A binder at this site has to cover oily side chains while giving partners to the polar and charged groups mixed in among them. The target is a response regulator from Cyanophyceae, possibly just one domain of it, and the site spreads over helices, strands and loops. The binder is an antibody Fv. All structures and binding outcomes here come from computation, and none has been measured.

Target sequence: MKENCNLQCCLKHPIVLAVDDDEDNLELLTQLLQFVECSFITAEDGETAINLAQQYHPDMILLDMMLPGISGVEVVKSLQKNPRTKDIPIVAVTAITRAECQQRFLEGGCLECVTKPYSIDELENLIRYYLSSKN

Starting binder: VH: QVQLVQSGAEVKKPGASVKVSCKASGYTSRSEAFGWFRQAPGQGLEWIGDIIPISGLTNYNEIFKGKATMTADTSTNTAYMELSSLRSEDTAVYYCSRFDFSTYEEYWGQGTLVTVSS VL: DIQMTQRPDSLSASVGDRVTMSCKSSQSLDQGNIIGDPLTWYQQKPGQPPKLLIYWASRRASGVPDRFSGSGSGTDFTFTISSLQPEDIATYYCQNSLDGIYTFGQGTKVEIK

Predicted structure:
Amino acid sequence: MKENCNLQCCLKHPIVLAVDDDEDNLELLTQLLQFVECSFITAEDGETAINLAQQYHPDMILLDMMLPGISGVEVVKSLQKNPRTKDIPIVAVTAITRAECQQRFLEGGCLECVTKPYSIDELENLIRYYLSSKN
Amino acid sequence: QVQLVQSGAEVKKPGASVKVSCKASGYTSRSEAFGWFRQAPGQGLEWIGDIIPISGLTNYNEIFKGKATMTADTSTNTAYMELSSLRSEDTAVYYCSRFDFSTYEEYWGQGTLVTVSS
Amino acid sequence: DIQMTQRPDSLSASVGDRVTMSCKSSQSLDQGNIIGDPLTWYQQKPGQPPKLLIYWASRRASGVPDRFSGSGSGTDFTFTISSLQPEDIATYYCQNSLDGIYTFGQGTKVEIK
């Protein structure tokens, strides 16, 4: 039994919000999330991401920083303004280098950077790590 | 063009259960959910809950927890809502909807009358 | 749960009239974000399921005529039909969805004189 979770809490699957405007990327992410036994919701744009974060209060957000319309940076800022969502860990997923992502996005509130293309194992381990640390 | 077709009207005795189906035809996306609502005769709308088909993630109205059970079958694009321990106060038209969180496009089924008679 | 109270319960107006109705929430719906307050307006015509008209308090859904509009924030919201048409006879509901919990107002019935 986990020290910070009562029995009913331990029966709940974590919820991950995956945000990417590319259908193939989302399909890959949902297959991975099913494999690690997370509940998940998906968004293809920034406004939908904000909406779903506020409605479902996910335990983690995998956020494509290069979204059409509202950018990933604007999504992070909006979620940080709302006390109900400001503490949700956000992992930036981006095509730029890890160093450049860290310089641009971690000061903006992202917890971690993942560079596209990512290995499935790398992303799985990161998801498991951050979801287990919330216990 | 999305269409939602619900199962037919039901007459039940108190204490029984009912399962209403809602089959969606047409385009589907990952950002869509089935919603369930009811409307008693001459009354307003009451939300029961929603389910995201691809993940099975559910949200229930607190007053329906333990009374309503929602499931979805993505292979047939069909949602189900089972209501247990029926009482006369559960007599209502039950609606399903399909909504897209990104576009706010929303489609409703024709409604299913459930009559619970003592 | 957040209670939604609509005023008036019913109203009667002539074709072409401007019609307004209010919706008040028991708690603020303001979430401090750019997408707006989670307040939706529905139209339900007799014998039909509801139809979504306005979302995020002020955004008109696709295909909804320009005469329908929503405004307000926090706890106080207004729905307006700028020029009432015969086909607008319906009951109008506001709906809150804060934190994914959906609650409806009791409805405002609109009739033609």

HC and LC mark residues of the binder's heavy and light chains, and residues without a prefix belong to the target. Numbering is sequential along each chain and follows no antibody scheme. Each variant is built from, and compared with, the best design so far, called the reference.

## Variant 1

Q: What happens with HC Y27F/D50E and LC G32P?

A: The variant is a much poorer predicted binder, and the changes are dropped. It has no reliable pose, so only the old contacts offer clues. HC D50, in CDR-H2, hydrogen bonds to Y56, and the extra methylene of glutamate may misplace the acid. HC Y27 has no lasting target contact and LC G32 only grazes K81, though proline there could distort CDR-L1.

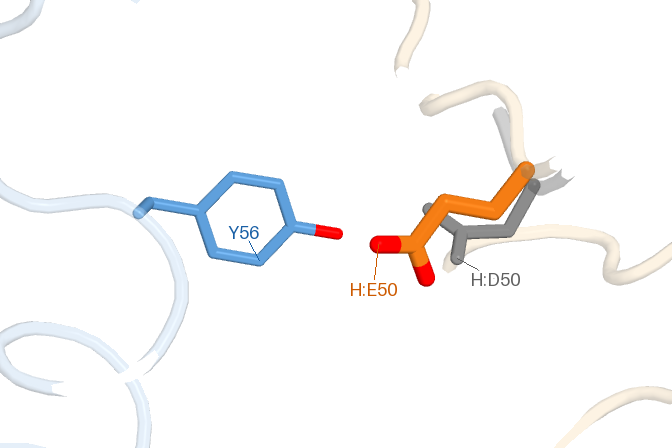
HC D50E near Y56, laid onto the reference pose, with the old side chain gray, the new one orange and the target blue. Only one of the repeated predictions is pictured each time, with dashes for its possible hydrogen bonds; some don't hold up in repeat predictions, and the text doesn't count them.

## Variant 2

Q: How does the CDR-H2 pair HC D50E/I52P fare?

A: It gives a much poorer predicted binder and is set aside. The model cannot settle on a placement. In the reference, HC I52 rests against I41 and Y56, so both changes affect partners of the same tyrosine. Proline offers less reach and constrains the backbone. HC D50E has again accompanied a large drop, but it is not tested alone.

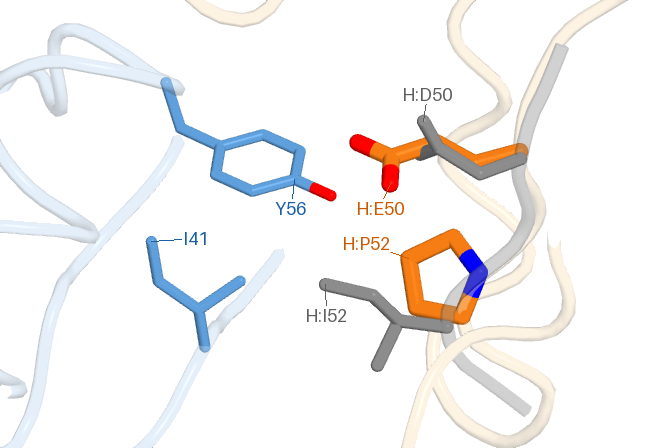
HC D50E/I52P, laid onto the reference pose, with I41 and Y56.

## Variant 3

Q: What comes of HC S31L/S55W with LC R59Y?

A: A much poorer predicted binder results, with no dependable pose, and the reference stands. HC S31 and HC S55 hydrogen bond to the backbone of T42 and F40 respectively, along a target strand. Leucine and tryptophan lack the small hydroxyl that makes those bonds. Tyrosine also cannot replace the salt bridge from LC R59, in CDR-L2, to E47. Any of these losses could matter.

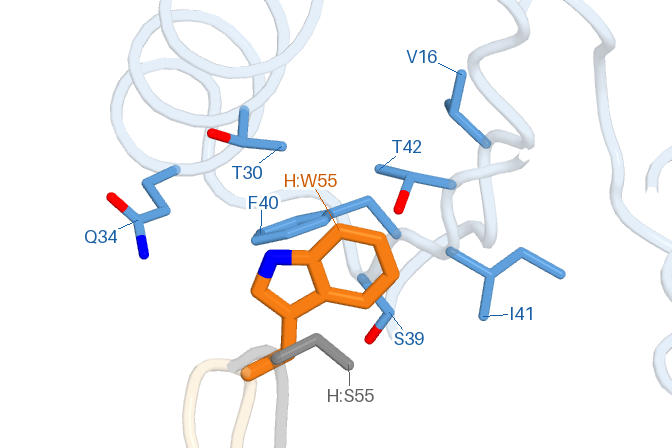
HC S55W, laid onto the reference pose, near target residues including S39, F40, I41 and T42.

## Variant 4

Q: What is the effect of HC F101L and LC L98Y, one in each CDR3?

A: The variant is a far poorer predicted binder and is not kept. Its position on the target is uncertain. The ring of HC F101 lies against L52 and Y56 in the reference, and leucine may cover that helical patch less well. LC L98 only brushes R84, where a larger tyrosine might be hard to fit.

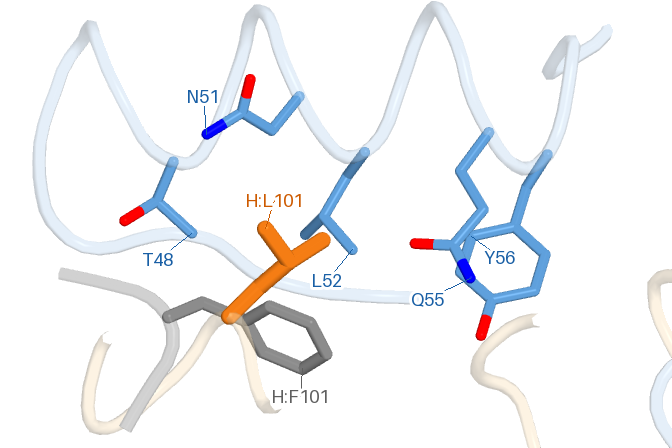
HC F101L with T48, N51, L52, Q55 and Y56.

## Variant 5

Q: How does HC S31F/N59L compare with the reference?

A: It is a poorer predicted binder, so neither change carries forward. HC F31 trades the hydrogen bond to the T42 backbone for contact with L26 and T42. HC L59 leans on Y56, which the asparagine hardly reached. Meanwhile HC R30 loses its packing against E27 and its backbone hydrogen bond to T42, and HC D50 loses its bond to Y56. The added nonpolar contact apparently fails to repay those losses.

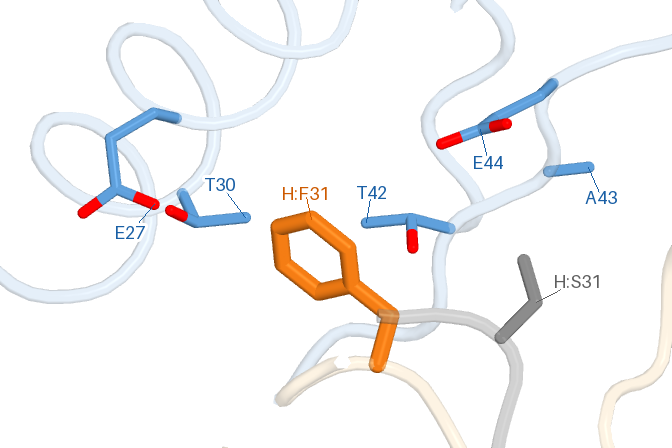
HC S31F with E27, T30, T42, A43 and E44.

## Variant 6

Q: Where does LC I35N/D99G leave the design?

A: This is a much poorer predicted binder, and it is discarded. No trustworthy pose emerges. In the reference, LC I35 of CDR-L1 sits against E47, I50 and N51 on a helix, and asparagine makes that contact polar. LC D99 of CDR-L3 hydrogen bonds to H57 and forms a salt bridge with R84, neither of which glycine can do through a side chain.

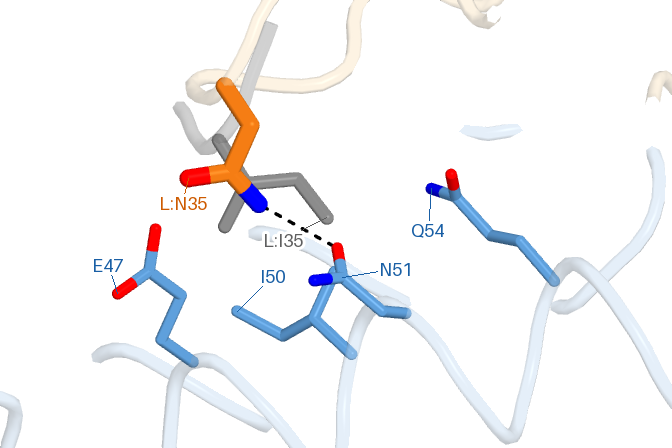
LC I35N with E47, I50, N51 and Q54.

## Variant 7

Q: What does LC I35V/D99T/G100L do?

A: It makes a far poorer predicted binder, leaving the reference in place. The shorter LC V35 keeps E47 and I50 but loses N51. Neutral LC T99 gives up the H57 bond and the salt bridge, and scarcely reaches R84. LC L100 meets L11, Q55 and Y56, where glycine only skimmed Q55. The pose shifts, perhaps to fit that leucine, and HC R30 loses its E27 packing and its backbone bond to T42.

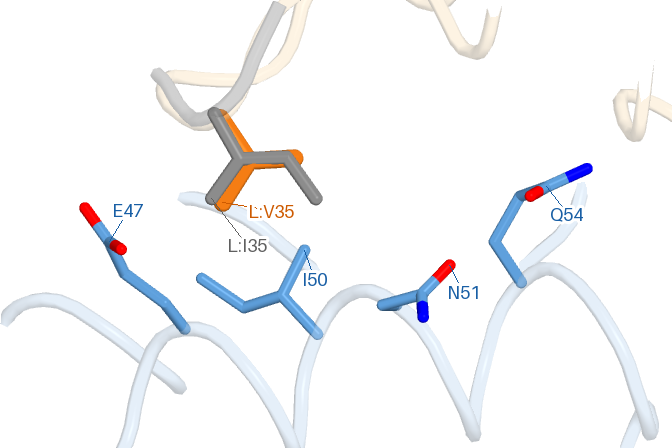
LC I35V beside E47, I50, N51 and Q54.

## Variant 8

Q: And what of LC I35V/Y102G?

A: The pair yields a poorer predicted binder and is not retained. LC V35 again falls short of N51, and neighbouring LC I34 loses contact with I50. In CDR-L3, replacing LC Y102 with glycine removes a hydrogen bond to Q55. Both changes take material away from the same target helix, which plausibly explains the drop.

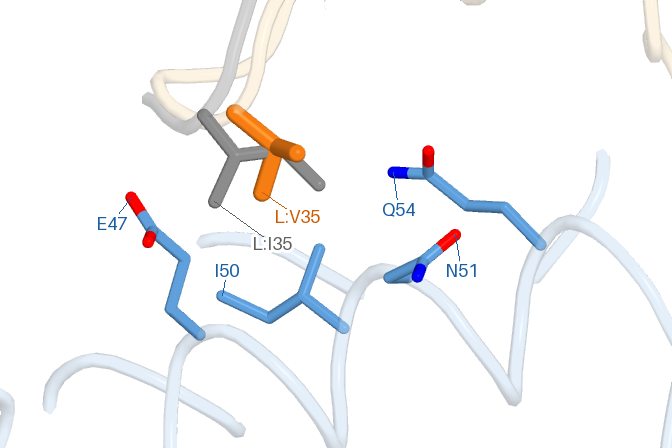
LC I35V in this variant, with E47, I50, N51 and Q54.

## Variant 9

Q: What follows from HC N59S with LC I34E/D99E?

A: The outcome is a much poorer predicted binder, and the reference is unchanged. The model finds no convincing pose. LC I34 normally nestles against I50 and I70, an unwelcoming place for a carboxylate. LC D99E preserves the charge but extends it, possibly upsetting the fit to H57 and R84. HC N59 has only a glancing contact with Y56 to lose.

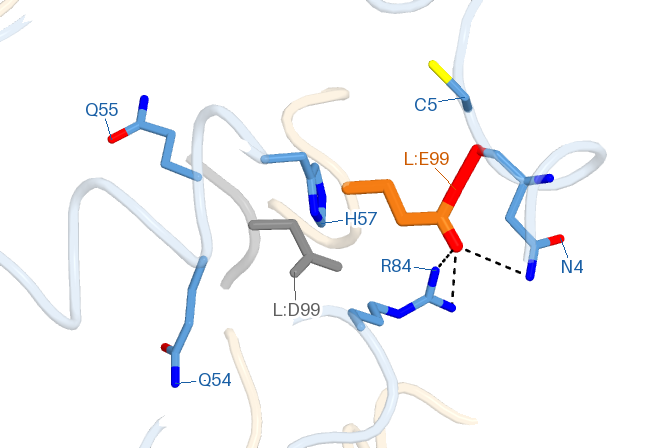
LC D99E among target residues including Q54, Q55, H57 and R84.

## Variant 10

Q: How does the CDR-L3 pair LC D99G/Y102D turn out?

A: It is a far poorer predicted binder, without a settled pose, and is dropped. The changes remove the acid that pairs with H57 and R84 and the tyrosine that bonds to Q55. The new aspartate is much shorter than tyrosine and apparently does not stand in for either. Every replacement of LC D99 has come with a large drop, although always alongside other changes.

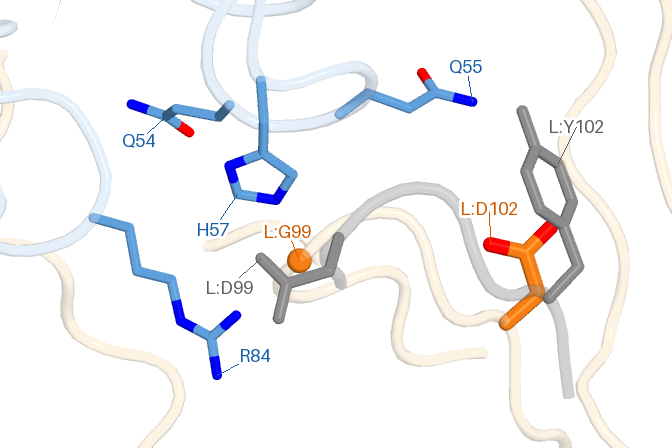
LC D99G/Y102D with Q54, Q55, H57 and R84.

## Variant 11

Q: What is the result of HC R30K with LC Q31G/N33H?

A: The variant is a poorer predicted binder, so the reference stays. HC K30 keeps the salt bridge to E27 but loses the arginine's packing against E27 and T42 and the backbone bond to T42. In CDR-L1, LC Q31 and LC N33 both engage Q54, and neither replacement does. LC H33 keeps I50 and hydrogen bonds to S78 and N82, while LC G31 grazes N82. LC P38 picks up Q54 and LC L98 settles against R84, but the gains seem not to offset the losses.

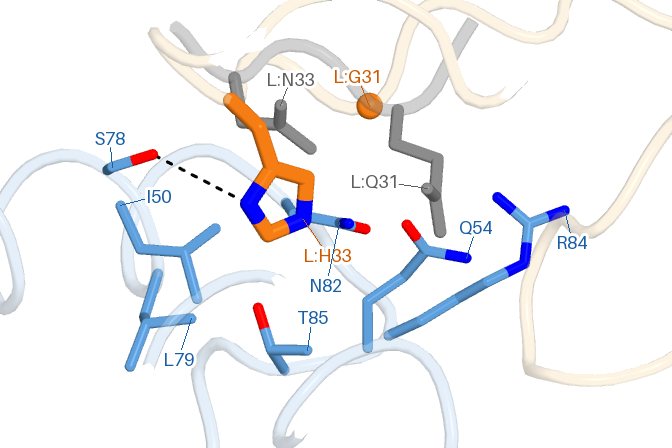
LC Q31G/N33H among target residues including I50, Q54, S78 and N82.

## Variant 12

Q: What happens with HC Y27R/N59S and LC I35L?

A: This variant is a better predicted binder and becomes the reference, with all three changes. LC L35 touches E47, I50 and N51 just as isoleucine did, keeping the reach that valine lacked. HC R27, like the tyrosine, has no lasting target contact, and HC S59 still only brushes Y56. LC N33 loses its contact with I50. The contacts do not explain the gain, and no single change can be credited.

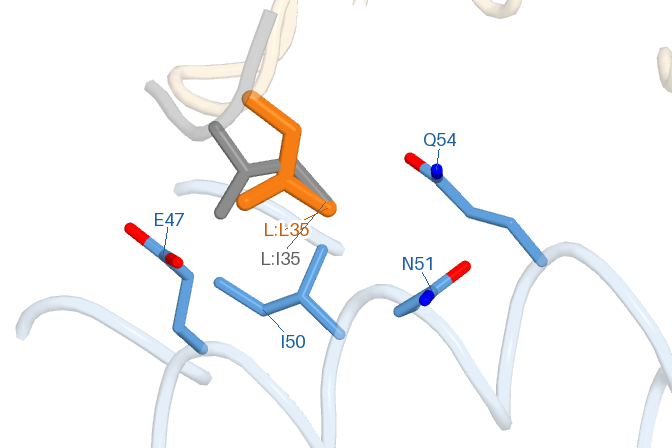
LC I35L with E47, I50, N51 and Q54.

## Variant 13

Q: How do HC S31D/S55G and LC R59L fare?

A: Together they give a much poorer predicted binder and are not kept. There is no reliable pose. Glycine removes the hydroxyl that bonds to the F40 backbone, and aspartate cannot donate a hydrogen bond to the T42 backbone as serine can. Leucine removes the positive charge opposite E47. The same positions change in variant 3, so their separate roles remain unresolved.

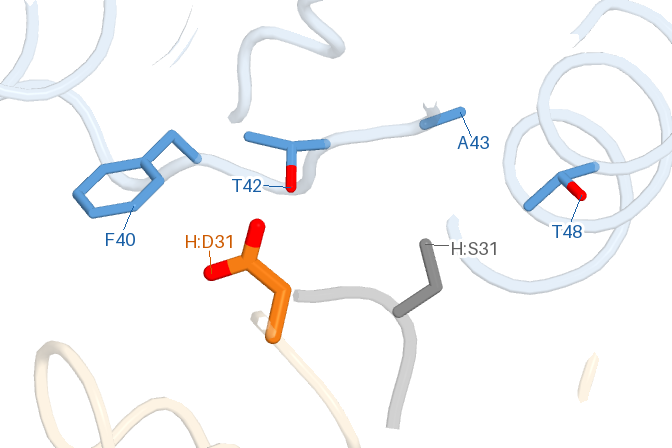
HC S31D, laid onto the reference pose, with F40, T42, A43 and T48.

## Variant 14

Q: What comes of HC S55Y with LC I101D?

A: A far poorer predicted binder comes of it, with no clear placement, and the reference holds. Tyrosine has a hydroxyl, but probably too far out to reproduce the bond from HC S55 to the F40 backbone. Since tryptophan and glycine also accompany large drops, the position may need a group both small and polar. LC I101 only skims K2, though an acid there could disturb CDR-L3.

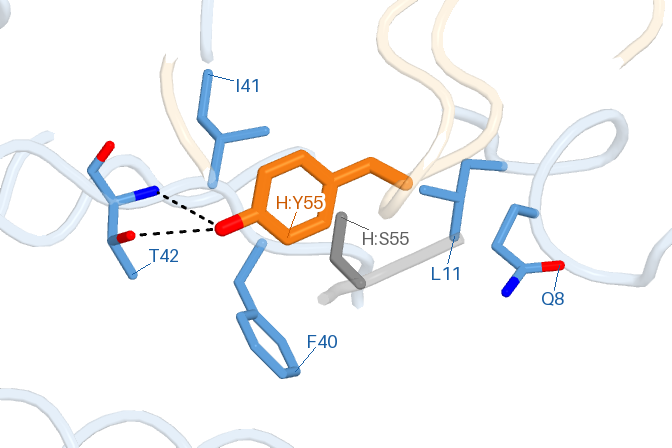
HC S55Y with Q8, L11, F40, I41 and T42.

## Variant 15

Q: What is the effect of HC S59N with LC W56Q?

A: The variant is a better predicted binder and takes over as the reference. HC S59N restores the starting asparagine, which now has no lasting target contact. LC W56, in CDR-L2, lay against N51, whereas the glutamine makes no steady contact. Elsewhere, HC F101 gains a backbone hydrogen bond to N51 and contact with Q55, and LC Q31 gains a hydrogen bond to Q54. Removing the bulky indole may let these loops settle against the helix, but the two changes are not tested separately.

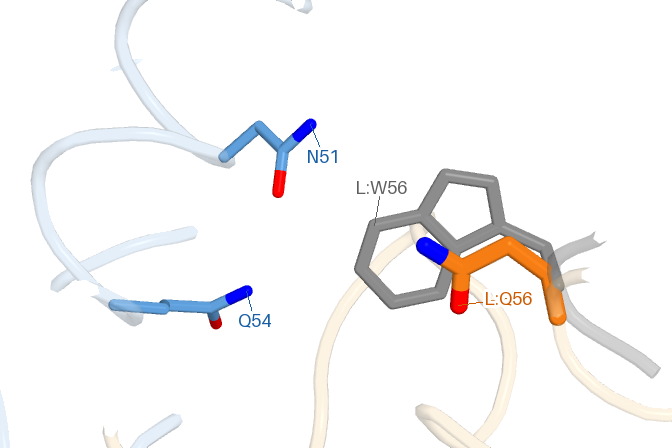
LC W56Q with N51 and Q54.

## The resulting design

Variant 15 is the best design overall. It is a better predicted binder than the start, with a confidently modelled interface, and it carries HC Y27R and LC I35L/W56Q.

Final binder: VH: QVQLVQSGAEVKKPGASVKVSCKASGRTSRSEAFGWFRQAPGQGLEWIGDIIPISGLTNYNEIFKGKATMTADTSTNTAYMELSSLRSEDTAVYYCSRFDFSTYEEYWGQGTLVTVSS VL: DIQMTQRPDSLSASVGDRVTMSCKSSQSLDQGNILGDPLTWYQQKPGQPPKLLIYQASRRASGVPDRFSGSGSGTDFTFTISSLQPEDIATYYCQNSLDGIYTFGQGTKVEIK

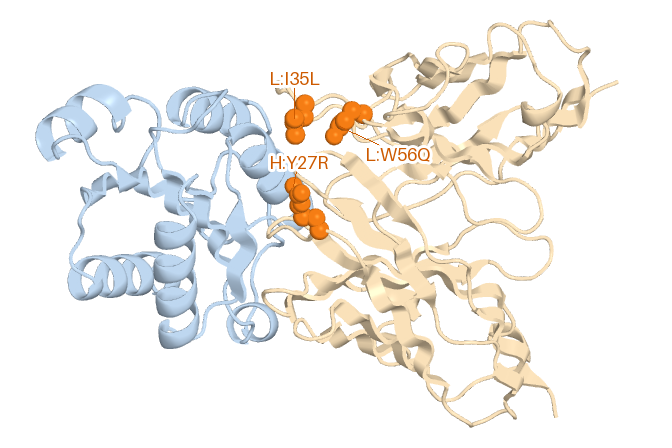
The final complex, with the target pale blue, the binder pale orange and the side chains that differ from the start as orange spheres.

## What this target wants

Because changes always come in groups, these preferences are inferences. Along the F40 to T42 strand, the predictions favor small hydroxyl side chains at HC S31 and HC S55 that can bond to the target backbone. They favor nonpolar cover nearby: HC I52 on I41 and Y56, HC I54 on F40, HC L57 on I15 and Y56, and the HC F101 ring on L52, Q55 and Y56. The short acid HC D50 supplies a hydrogen bond to Y56.

Along the E47 to Y56 helix, they favor aliphatic side chains at LC I34 and LC L35, the latter long enough to reach N51. Hydrogen bonds come from HC Y104 to N51 and from LC Q31 and LC N33 to Q54. A large aromatic at LC position 56 appears unnecessary.

The favored charges are HC R30 opposite E23 and E27, LC R59 opposite E47, and LC D99 opposite H57 and R84. The predictions argue against replacing the strand-binding serines, lengthening or removing the aspartates at HC D50 and LC D99, putting polar groups at LC positions 34 and 35, and adding nonpolar bulk at the expense of existing hydrogen bonds.